# Reshaping a nanobody against a Streptomyces DUF5133 protein

The starting design is a 123-residue nanobody that lies across the helices of its target, a DUF5133 domain-containing protein from Streptomyces, using all three binding loops (CDRs) and part of its framework.

Target sequence: MPSLLRELVERCERLRRRSAADSDPQTARELEEATYTLCVLTGTRQLDTALYVARRQLADSLVRHQPLRH

Starting nanobody: AVQLQASGGGFVQPGGSLRLSCAASGFTSGFIITGWFRQAPGKEREFVSAILGRTGYTYYADSVKGRFTISRDNSKNTVYLQMNSLRAEDTATYYCAALAPKSGYYPEAILYWGQGTQVTVSS

Co-folded model of the target and the binder:
């Protein structure tokens, strides 16, 4: 199962909510790194696209049993 | 050329501990993420743990949470996996892997794999 991908998606969503509520510089750095990581793993350039692609890949892995590359 | 060298495997009794090391050489910038995967005979390779390159945030597969700890020593370019409370089901070949940024190409990256190190947990 792509447990890393699921955890990255959940963390990006959590950090985005925290960033919207509060402009803490540490939260911004964490969100930037998590976003970059998810974008690299999904082959995308921005967070909303990365989340969409990741959710599709998670759905597809349940059907096809494809391993994550990492 | 980037190379990852995994080491620290061995034979251990259930309940025992091992520490794996993943030493990196030949790279010019930090990894985005470094992690561990494992593969038992007849099974697909599965995610174990990972650590992010800048913040050091860690991820764990559910099956190892509370028993395994990933950490990093930047001075040695090495990532460690401390494996405690080992069980027979942890028997596998363990591989480290890392994603490095591809120079000039966002969001592209290169995935590197190390050679495996065997972990065997048996009475």
């Amino acid at each position: 199962m792509p447990s890393l991908l699921r955890e990255l998606v959940e963390r990006c969503e959590r950090l985005r909510r925290r960033s919207a509520a509060d402009s803490d510089p540490q939260t911004a750095r964490e969100l930037e790194e998590a976003t970059y990581t998810l974008c690299v793993l999904t082959g995308t350039r921005q967070l909303d696209t990365a989340l969409y692609v990741a959710r599709r890949q998670l759905a597809d892995s349940l059907v096809r049993h494809q391993p994550l590359r990492h | 050329a980037v190379q990852l060298q995994a080491s620290g495997g061995g034979f251990v009794q259930p309940g025992g501990s091992l520490r794996l090391s993943c030493a990196a050489s030949g790279f010019t910038s930090g990894f985005i993420i470094t992690g561990w995967f494992r593969q038992a005979p007849g099974k697909e390779r599965e995610f174990v743990s990972a650590i992010l390159g800048r913040t050091g945030y860690t991820y764990y597969a559910d099956s190892v949470k509370g028993r395994f700890t990933i950490s990093r020593d930047n001075s040695k370019n090495t990532v460690y996996l401390q494996m405690n409370s080992l069980r027979a089901e942890d028997t596998a070949t363990y591989y480290c892997a890392a994603l490095a940024p591809k120079s000039g190409y966002y969001p592209e990256a290169i995935l590197y794999w190390g050679q495996g190190t065997q972990v065997t947990v048996s009475s």

Residues are numbered sequentially along each chain, without an antibody numbering scheme. CDR1 sits near target Thr37, CDR2 hydrogen-bonds to target Glu33 and reaches across to the helix carrying Arg11, and CDR3 meets the target between Tyr36 and Arg45. All structures and binding outcomes here come from a prediction model, and none has been measured in an experiment.

Each design makes one or more swaps in the parent, meaning the best nanobody so far.

## 1. What happens on swapping Tyr57 to Leu?

In CDR2, Tyr57 rests against target Arg11 and hydrogen-bonds to Arg14. The design is predicted to bind worse, so the parent stays. Leucine touches target Arg11 and Glu30, and the binder's Thr58 backbone gains a bond to Arg11, but the Arg14 bond is gone and binder Pro107 loses target Arg45. In this parent, the losses may outweigh the gains.

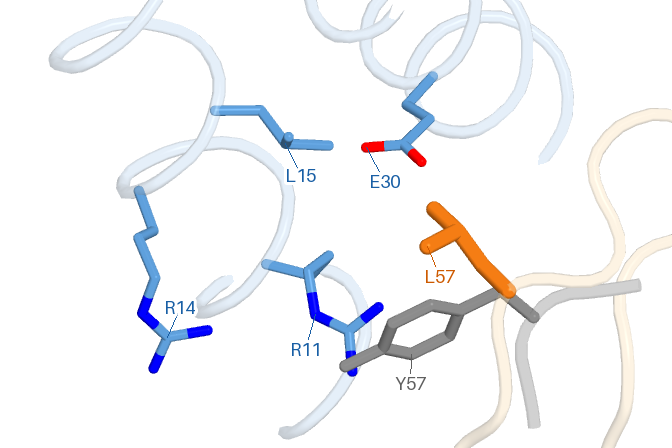
Tyr57 to Leu, with the old side chain gray, the new one orange, and target Arg11, Arg14, Leu15 and Glu30 blue. Dashes in these pictures mark polar contacts in a single prediction; a bond that most other predictions lack is treated as absent in the text.

## 2. How does Thr55 to Leu fare?

Thr55 in CDR2 touches target Glu30 and Glu33, bonding to the latter through both backbone and side chain. This is a far poorer predicted binder. Leucine keeps the packing and the backbone bond but has no hydroxyl, which suggests that the side-chain bond to the glutamate matters greatly.

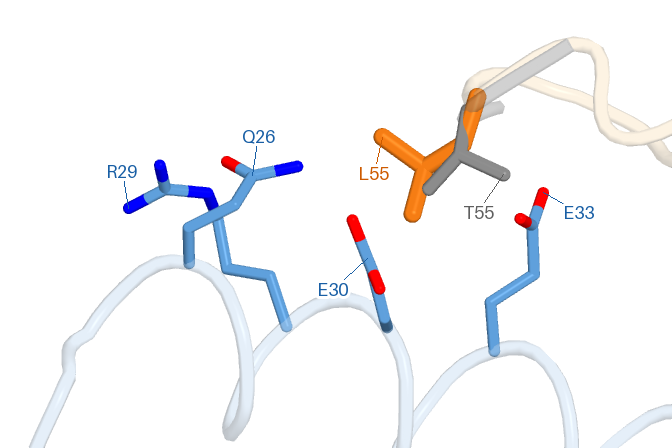
Thr55 to Leu beside target Gln26, Arg29, Glu30 and Glu33.

## 3. What does Ile32 to Arg do?

Ile32 in CDR1 nestles against target Tyr36, Thr37 and Val40. The swap is predicted to be very damaging. The nanobody cannot be placed reliably, so its new contacts are unknown, but a long, charged side chain probably suits this largely nonpolar patch poorly.

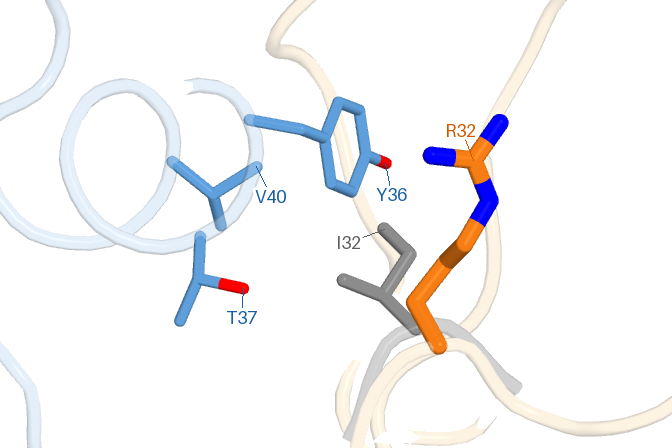
Ile32 to Arg with target Tyr36, Thr37 and Val40.

## 4. What about Ile33 to Asn, next door?

The binder's Ile33 contacts target Leu4 and Thr37. With asparagine, the design is predicted to bind far worse. No dependable arrangement of the complex emerges, so contacts cannot explain the loss. Asparagine might disturb the local shape of CDR1, though that is conjecture.

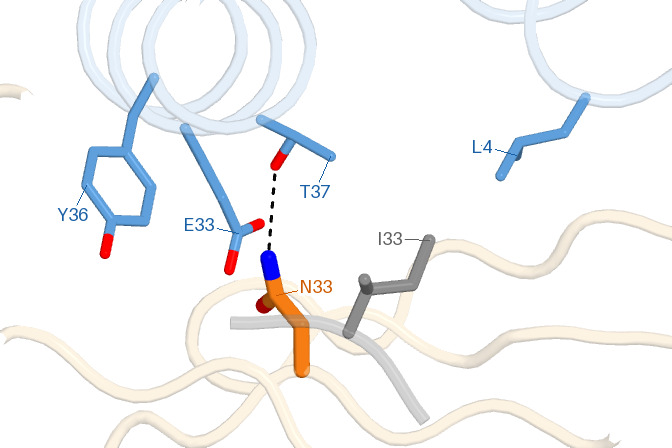
Ile33 to Asn near target Leu4, Glu33, Tyr36 and Thr37.

## 5. What comes of Pro107 to Phe?

Pro107 in CDR3 lies against target Val40, Gly43, Thr44 and Arg45. The design is predicted to bind better and becomes the parent. Phenylalanine meets target Tyr36, Cys39 and Arg45, while the neighbouring binder Tyr106 gains a backbone bond to Tyr36 and stops leaning on Arg45. The broad ring probably covers this end of the helix more effectively, and removing proline may also let the loop resettle.

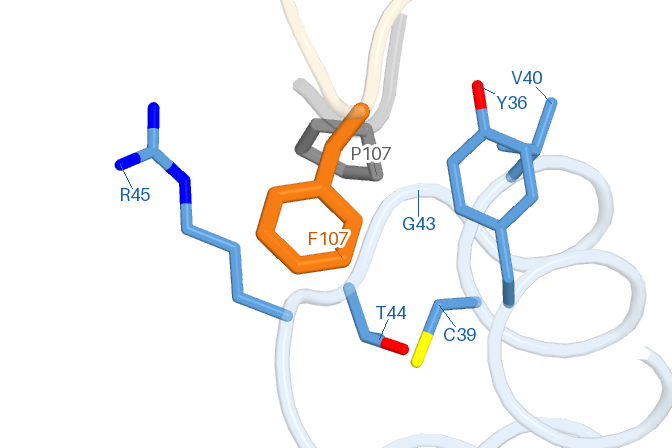
Pro107 to Phe among target Tyr36, Cys39, Val40 and Arg45.

## 6. How does the interface respond to Ile33 to Trp?

Ile33 still spans target Leu4 and Thr37. The result is a much poorer predicted binder. Tryptophan retains only Leu4, and binder Leu52 also loses target Thr37, as though the bulky ring were wedging the surfaces apart.

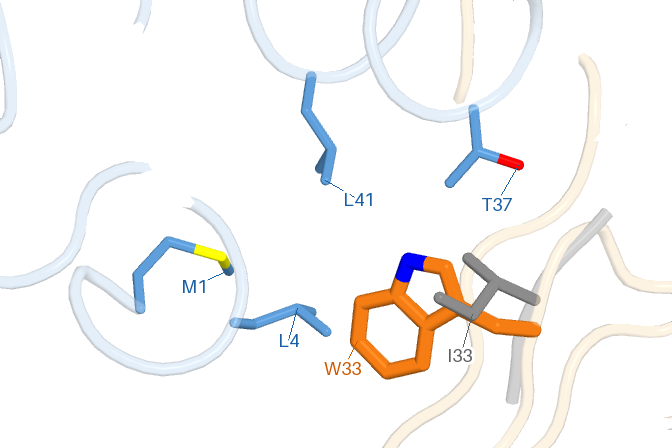
Ile33 to Trp with target Met1, Leu4, Thr37 and Leu41.

## 7. What do Arg54 to Lys, Tyr59 to Phe and Tyr106 to Glu do together?

In CDR2, Arg54 touches target Glu33 and bonds to it through the backbone, while Tyr59 covers target Leu4, Glu7, Leu8 and Arg11, hydrogen-bonding to the last. In CDR3, Tyr106 has packing and a backbone bond with target Tyr36. The combination is predicted to be advantageous, and all three swaps carry forward.

Lys54 preserves the old contacts, Phe59 keeps the packing without the hydrogen bond, and Glu106 only grazes target Arg45. Phenylalanine may suit the leucine patch, and glutamate the nearby positive charge, but no single swap can take the credit.

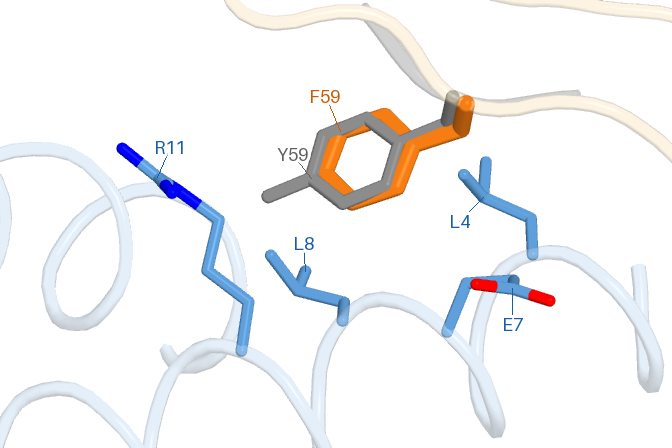
Tyr59 to Phe against target Leu4, Glu7, Leu8 and Arg11.

## 8. How does Tyr57 to Leu fare in this parent?

As before, Tyr57 touches target Arg11 and bonds to Arg14. This time the design is a better predicted binder, and it becomes the parent. Leucine again meets target Arg11 and Glu30, and the binder's Thr58 backbone again bonds to Arg11. In addition, binder Leu52 now reaches target Ala34, and binder Thr55 reaches target Arg29. The intervening swaps may allow CDR2 to settle closer around a smaller side chain. A swap's effect can reverse when its surroundings change.

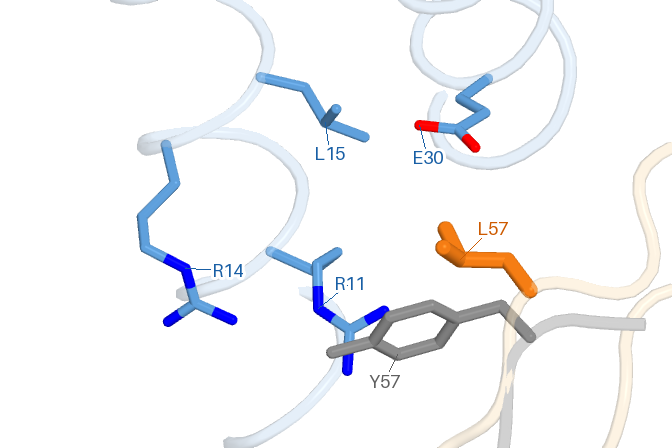
Tyr57 to Leu amid target Arg11, Arg14, Leu15 and Glu30.

## 9. What follows from Leu57 to Lys?

Leu57 sits against target Arg11 and Glu30. The lysine version is predicted to bind worse, so leucine stays. Lysine still touches Arg11 but brings a positive charge close to it, and the Glu30 contact disappears along with the neighbouring CDR2 contacts gained in design 8. Charge repulsion is a likely cause.

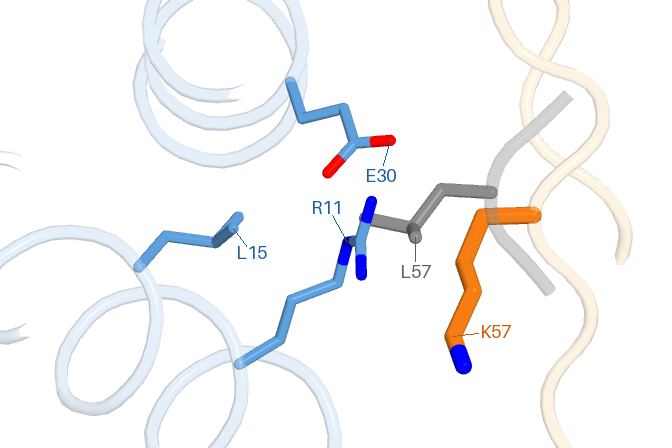
Leu57 to Lys beside target Arg11, Leu15 and Glu30.

## 10. What if Leu57 to Arg, Thr58 to Glu and Phe107 to Arg are combined?

Leu57 touches target Arg11 and Glu30, and Thr58 makes a backbone bond to Arg11. Phe107 contacts target Tyr36, Cys39 and Arg45, now with a backbone bond to Tyr36 too. The set is predicted to be severely damaging. The modelled placement is too uncertain to reveal contacts. Both new arginines could be repelled by target arginines, but the three effects cannot be separated.

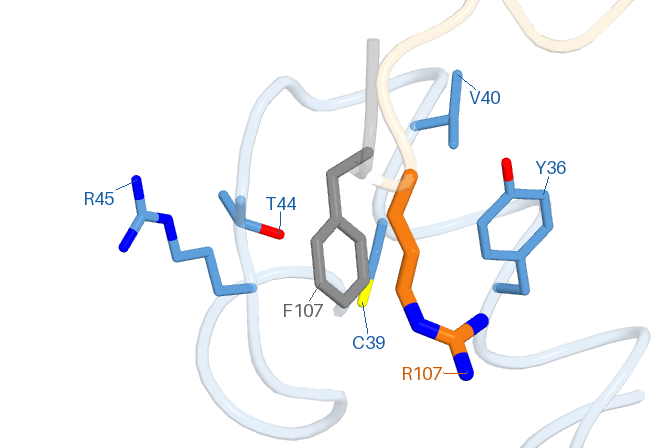
Phe107 to Arg near target Tyr36, Cys39, Val40 and Arg45.

## 11. Where do Lys54 to Arg, Phe59 to Tyr and Ser103 to Pro lead?

Lys54 engages target Glu33, Phe59 covers target Leu4, Glu7, Leu8 and Arg11, and Ser103 in CDR3 has no lasting contact. This design is a poorer predicted binder. Arg54 behaves like lysine and Pro103 stays clear of the target, but Tyr59 loses Leu4, and the backbone bond to target Tyr36 passes from binder Phe107 to Glu106. Either the added hydroxyl or a stiffer CDR3 could be responsible.

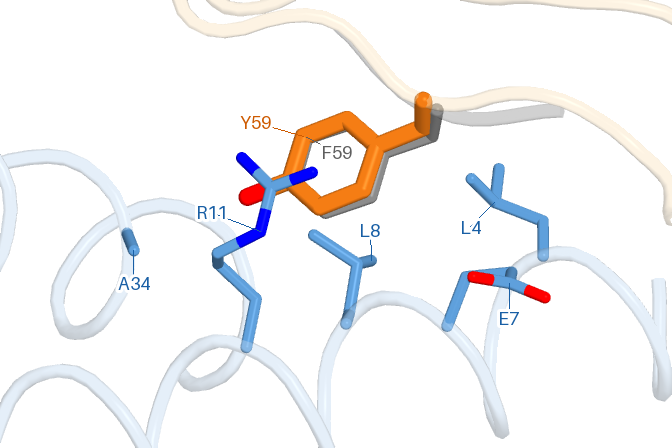
Phe59 to Tyr with target Leu4, Glu7, Leu8, Arg11 and Ala34.

## 12. What is the effect of Leu52 to Ala, Thr55 to Asn and Leu99 to Trp?

Leu52 in CDR2 lies on target Glu33, Ala34 and Thr37. Thr55 bonds to target Glu33 and also touches Arg29 and Glu30, while Leu99 in CDR3 meets target Leu41. The design is predicted to bind much worse.

Trp99 adds target Met1 and Leu4, but Ala52 hardly reaches the helix, Asn55 lacks the side-chain bond to Glu33, and binder Gly53 loses its backbone bond there. A loosened CDR2 is a plausible explanation, though no swap is isolated.

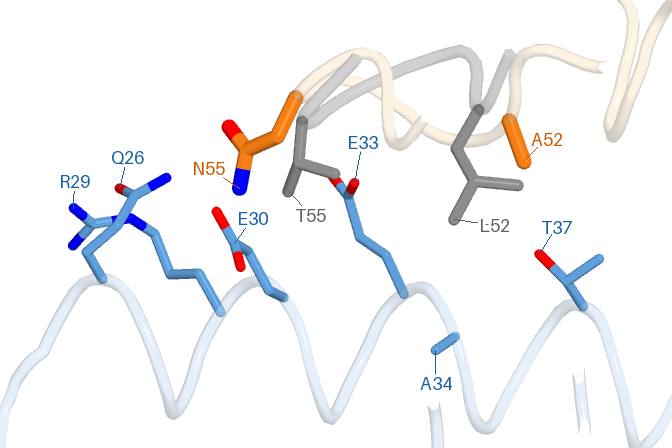
Thr55 to Asn and Leu52 to Ala along target Arg29, Glu30, Glu33, Ala34 and Thr37.

## 13. What does Phe59 to Trp change?

Phe59 lies over target Leu4, Glu7, Leu8 and Arg11. Enlarging it is predicted to be highly damaging. Tryptophan gains a hydrogen bond to the backbone of Glu7 but loses Leu4, and the bond to target Tyr36 again shifts from binder Phe107 to Glu106. The larger ring probably fits this surface too poorly for a new bond to compensate.

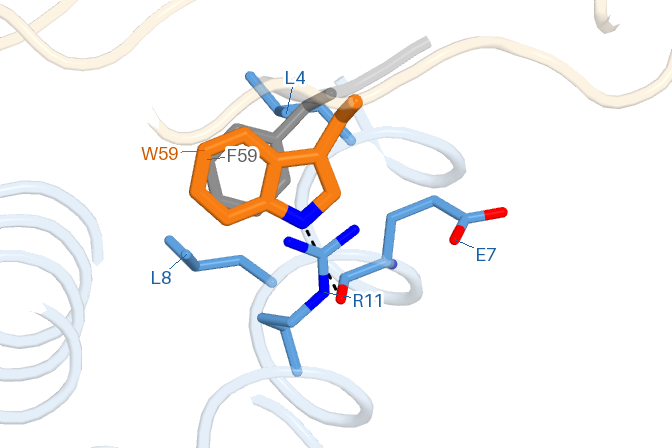
Phe59 to Trp over target Leu4, Glu7, Leu8 and Arg11.

## 14. How does Ile33 to Gln turn out?

The parent's Ile33 touches target Leu4 and Thr37. The swap is predicted to be tolerated, with no clear gain, and is not kept. Glutamine just brushes target Glu33, Tyr36 and Thr37. Binder Ile32 and Leu52 lose some packing, while binder Leu99 and Ala109 gain target Val40, perhaps balancing the loss. The contacts do not explain why asparagine fares so differently in the earlier parent.

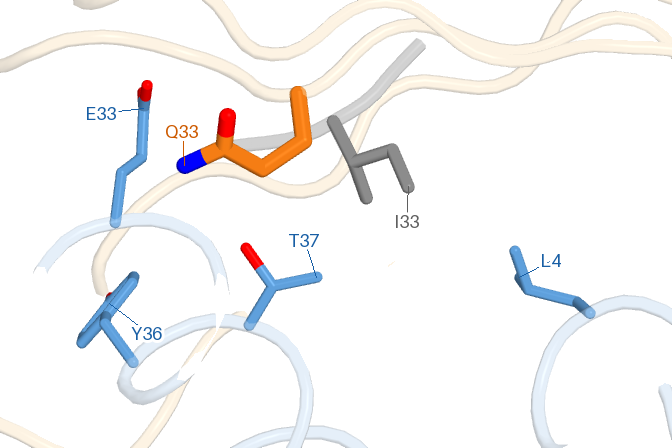
Ile33 to Gln near target Leu4, Glu33, Tyr36 and Thr37.

## 15. What about Ile32 to Val, Leu52 to Ile and Phe59 to Met?

Ile32 contacts target Tyr36, Thr37 and Val40; Leu52 contacts target Glu33, Ala34 and Thr37; and Phe59 contacts target Leu4, Glu7, Leu8 and Arg11. Together the swaps give a far poorer predicted binder. Val32 loses Val40, Ile52 keeps only Glu33, and Met59 loses Arg11. Binder Gly53 also gives up its bond to Glu33. All three side chains remain hydrophobic, so shape seems to matter at one or more of these positions.

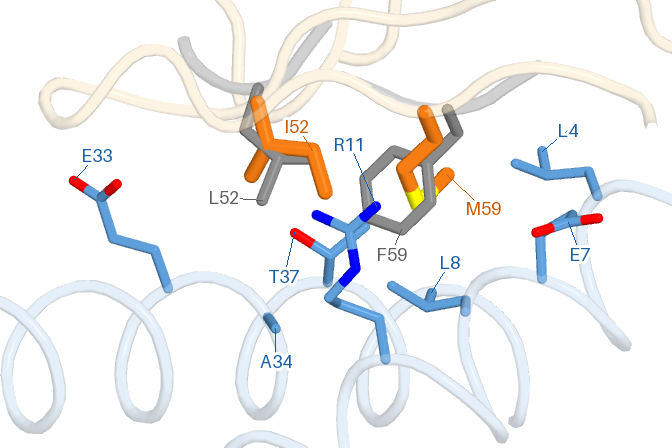
Phe59 to Met and Leu52 to Ile with target Leu4, Glu7, Leu8, Arg11, Glu33, Ala34 and Thr37.

## 16. What does Lys54 to Arg do alone?

Lys54 rests against target Glu33 and bonds to it through the backbone. The design is predicted to bind about as well as the parent, which stays. Arginine keeps these contacts, although binder Phe107 loses its bond to target Tyr36. Either long, basic side chain appears to serve, suggesting that the outcomes of designs 7 and 11 owe more to their other swaps.

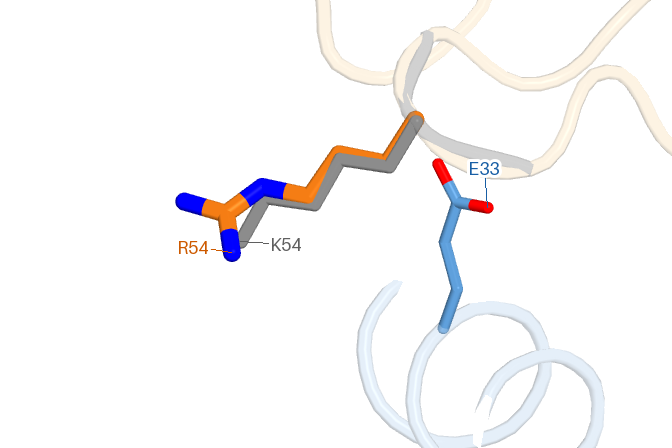
Lys54 to Arg beside target Glu33.

## 17. What happens with Leu57 to Tyr, Phe59 to Tyr and Phe107 to Pro?

These swaps restore starting residues. Leu57 meets target Arg11 and Glu30, Phe59 covers the target helix from Leu4 to Arg11, and Phe107 meets target Tyr36, Cys39 and Arg45. The design is predicted to bind far worse.

Tyr59 regains its bond to Arg11, but Tyr57 touches only Arg11, Pro107 touches only target Val40, and CDR2 loses contacts with target Arg29, Glu33 and Ala34. This fits the benefits seen individually in designs 5 and 8.

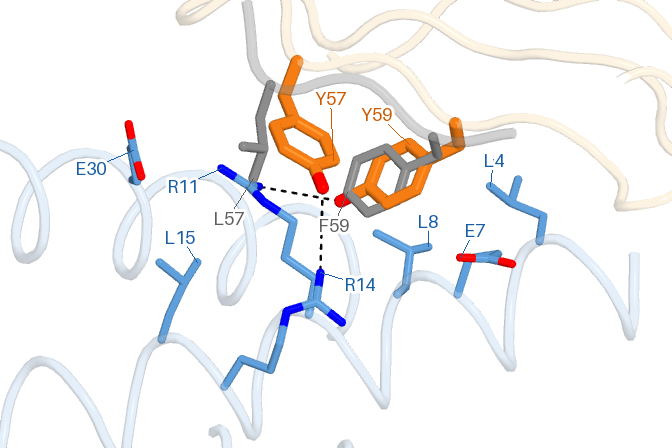
Phe59 to Tyr and Leu57 to Tyr with target Leu4, Glu7, Leu8, Arg11, Arg14 and Glu30.

## 18. What comes of Ile33 to Ala?

Ile33 bridges target Leu4 and Thr37. Trimming it is predicted to be tolerated, leaving the design about level with the parent, which is retained. Alanine makes no persistent contact with the target, so the isoleucine's own packing appears dispensable here.

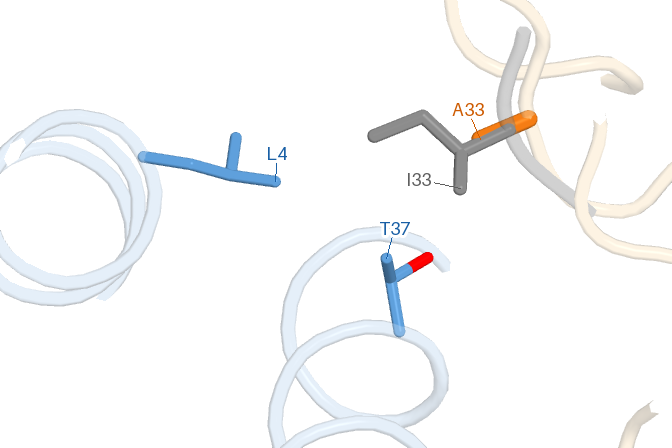
Ile33 to Ala with target Leu4 and Thr37.

## 19. How does Ala109 to Gly fare?

Ala109 in CDR3 only skims target Val40. Predicted binding is essentially unchanged, and the swap is not carried forward. Glycine makes similarly faint contact, while binder Leu99 now reaches Val40. The alanine's methyl group probably contributes little.

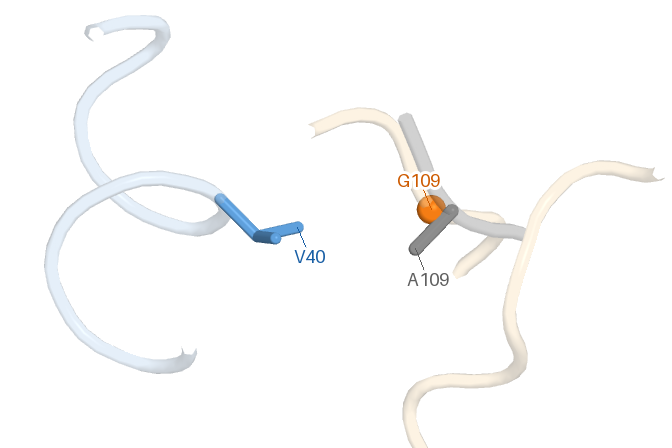
Ala109 to Gly next to target Val40.

## Which design is best overall?

Design 8 is predicted to bind far better than the start, and its interface is modelled with confidence. It carries Arg54 to Lys, Tyr57 to Leu, Tyr59 to Phe, Tyr106 to Glu and Pro107 to Phe.

Final nanobody: AVQLQASGGGFVQPGGSLRLSCAASGFTSGFIITGWFRQAPGKEREFVSAILGKTGLTFYADSVKGRFTISRDNSKNTVYLQMNSLRAEDTATYYCAALAPKSGYEFEAILYWGQGTQVTVSS

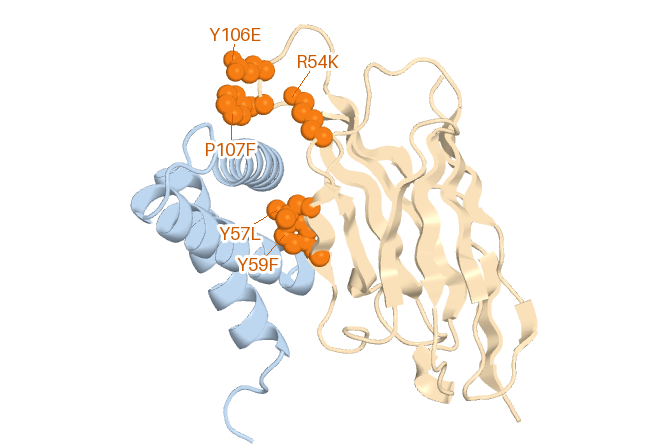
The whole final complex, with the target pale blue, the binder pale orange, and side chains that differ from the start as orange spheres.

## What does this target want from a binder?

The predictions favor a CDR2 fitted closely around target Glu33, with backbone bonds from binder positions 53 to 55 and the hydroxyl of Thr55. Binder Leu52 lies along the same helix, and position 54 accepts lysine or arginine.

Around this polar centre, they favor nonpolar side chains of suitable shape: Ile32 against target Tyr36, Thr37 and Val40, Phe59 across target Leu4 and Leu8, and Phe107 beside target Tyr36, Cys39 and Arg45. Leu57 suits the space by target Arg11 and Glu30, though its advantage appears only in the parent carrying the other retained swaps. Binder Phe47, Lys65 and Leu99 also meet the target, but none is tested alone.

The predictions argue against positive charge at binder positions 32 and 57, leucine at 55, tryptophan at 33 or 59, and asparagine at 33. They leave room for alanine or glutamine at 33 and glycine at 109. Overall, they favor preserving the fit across both target helices over adding an isolated hydrogen bond.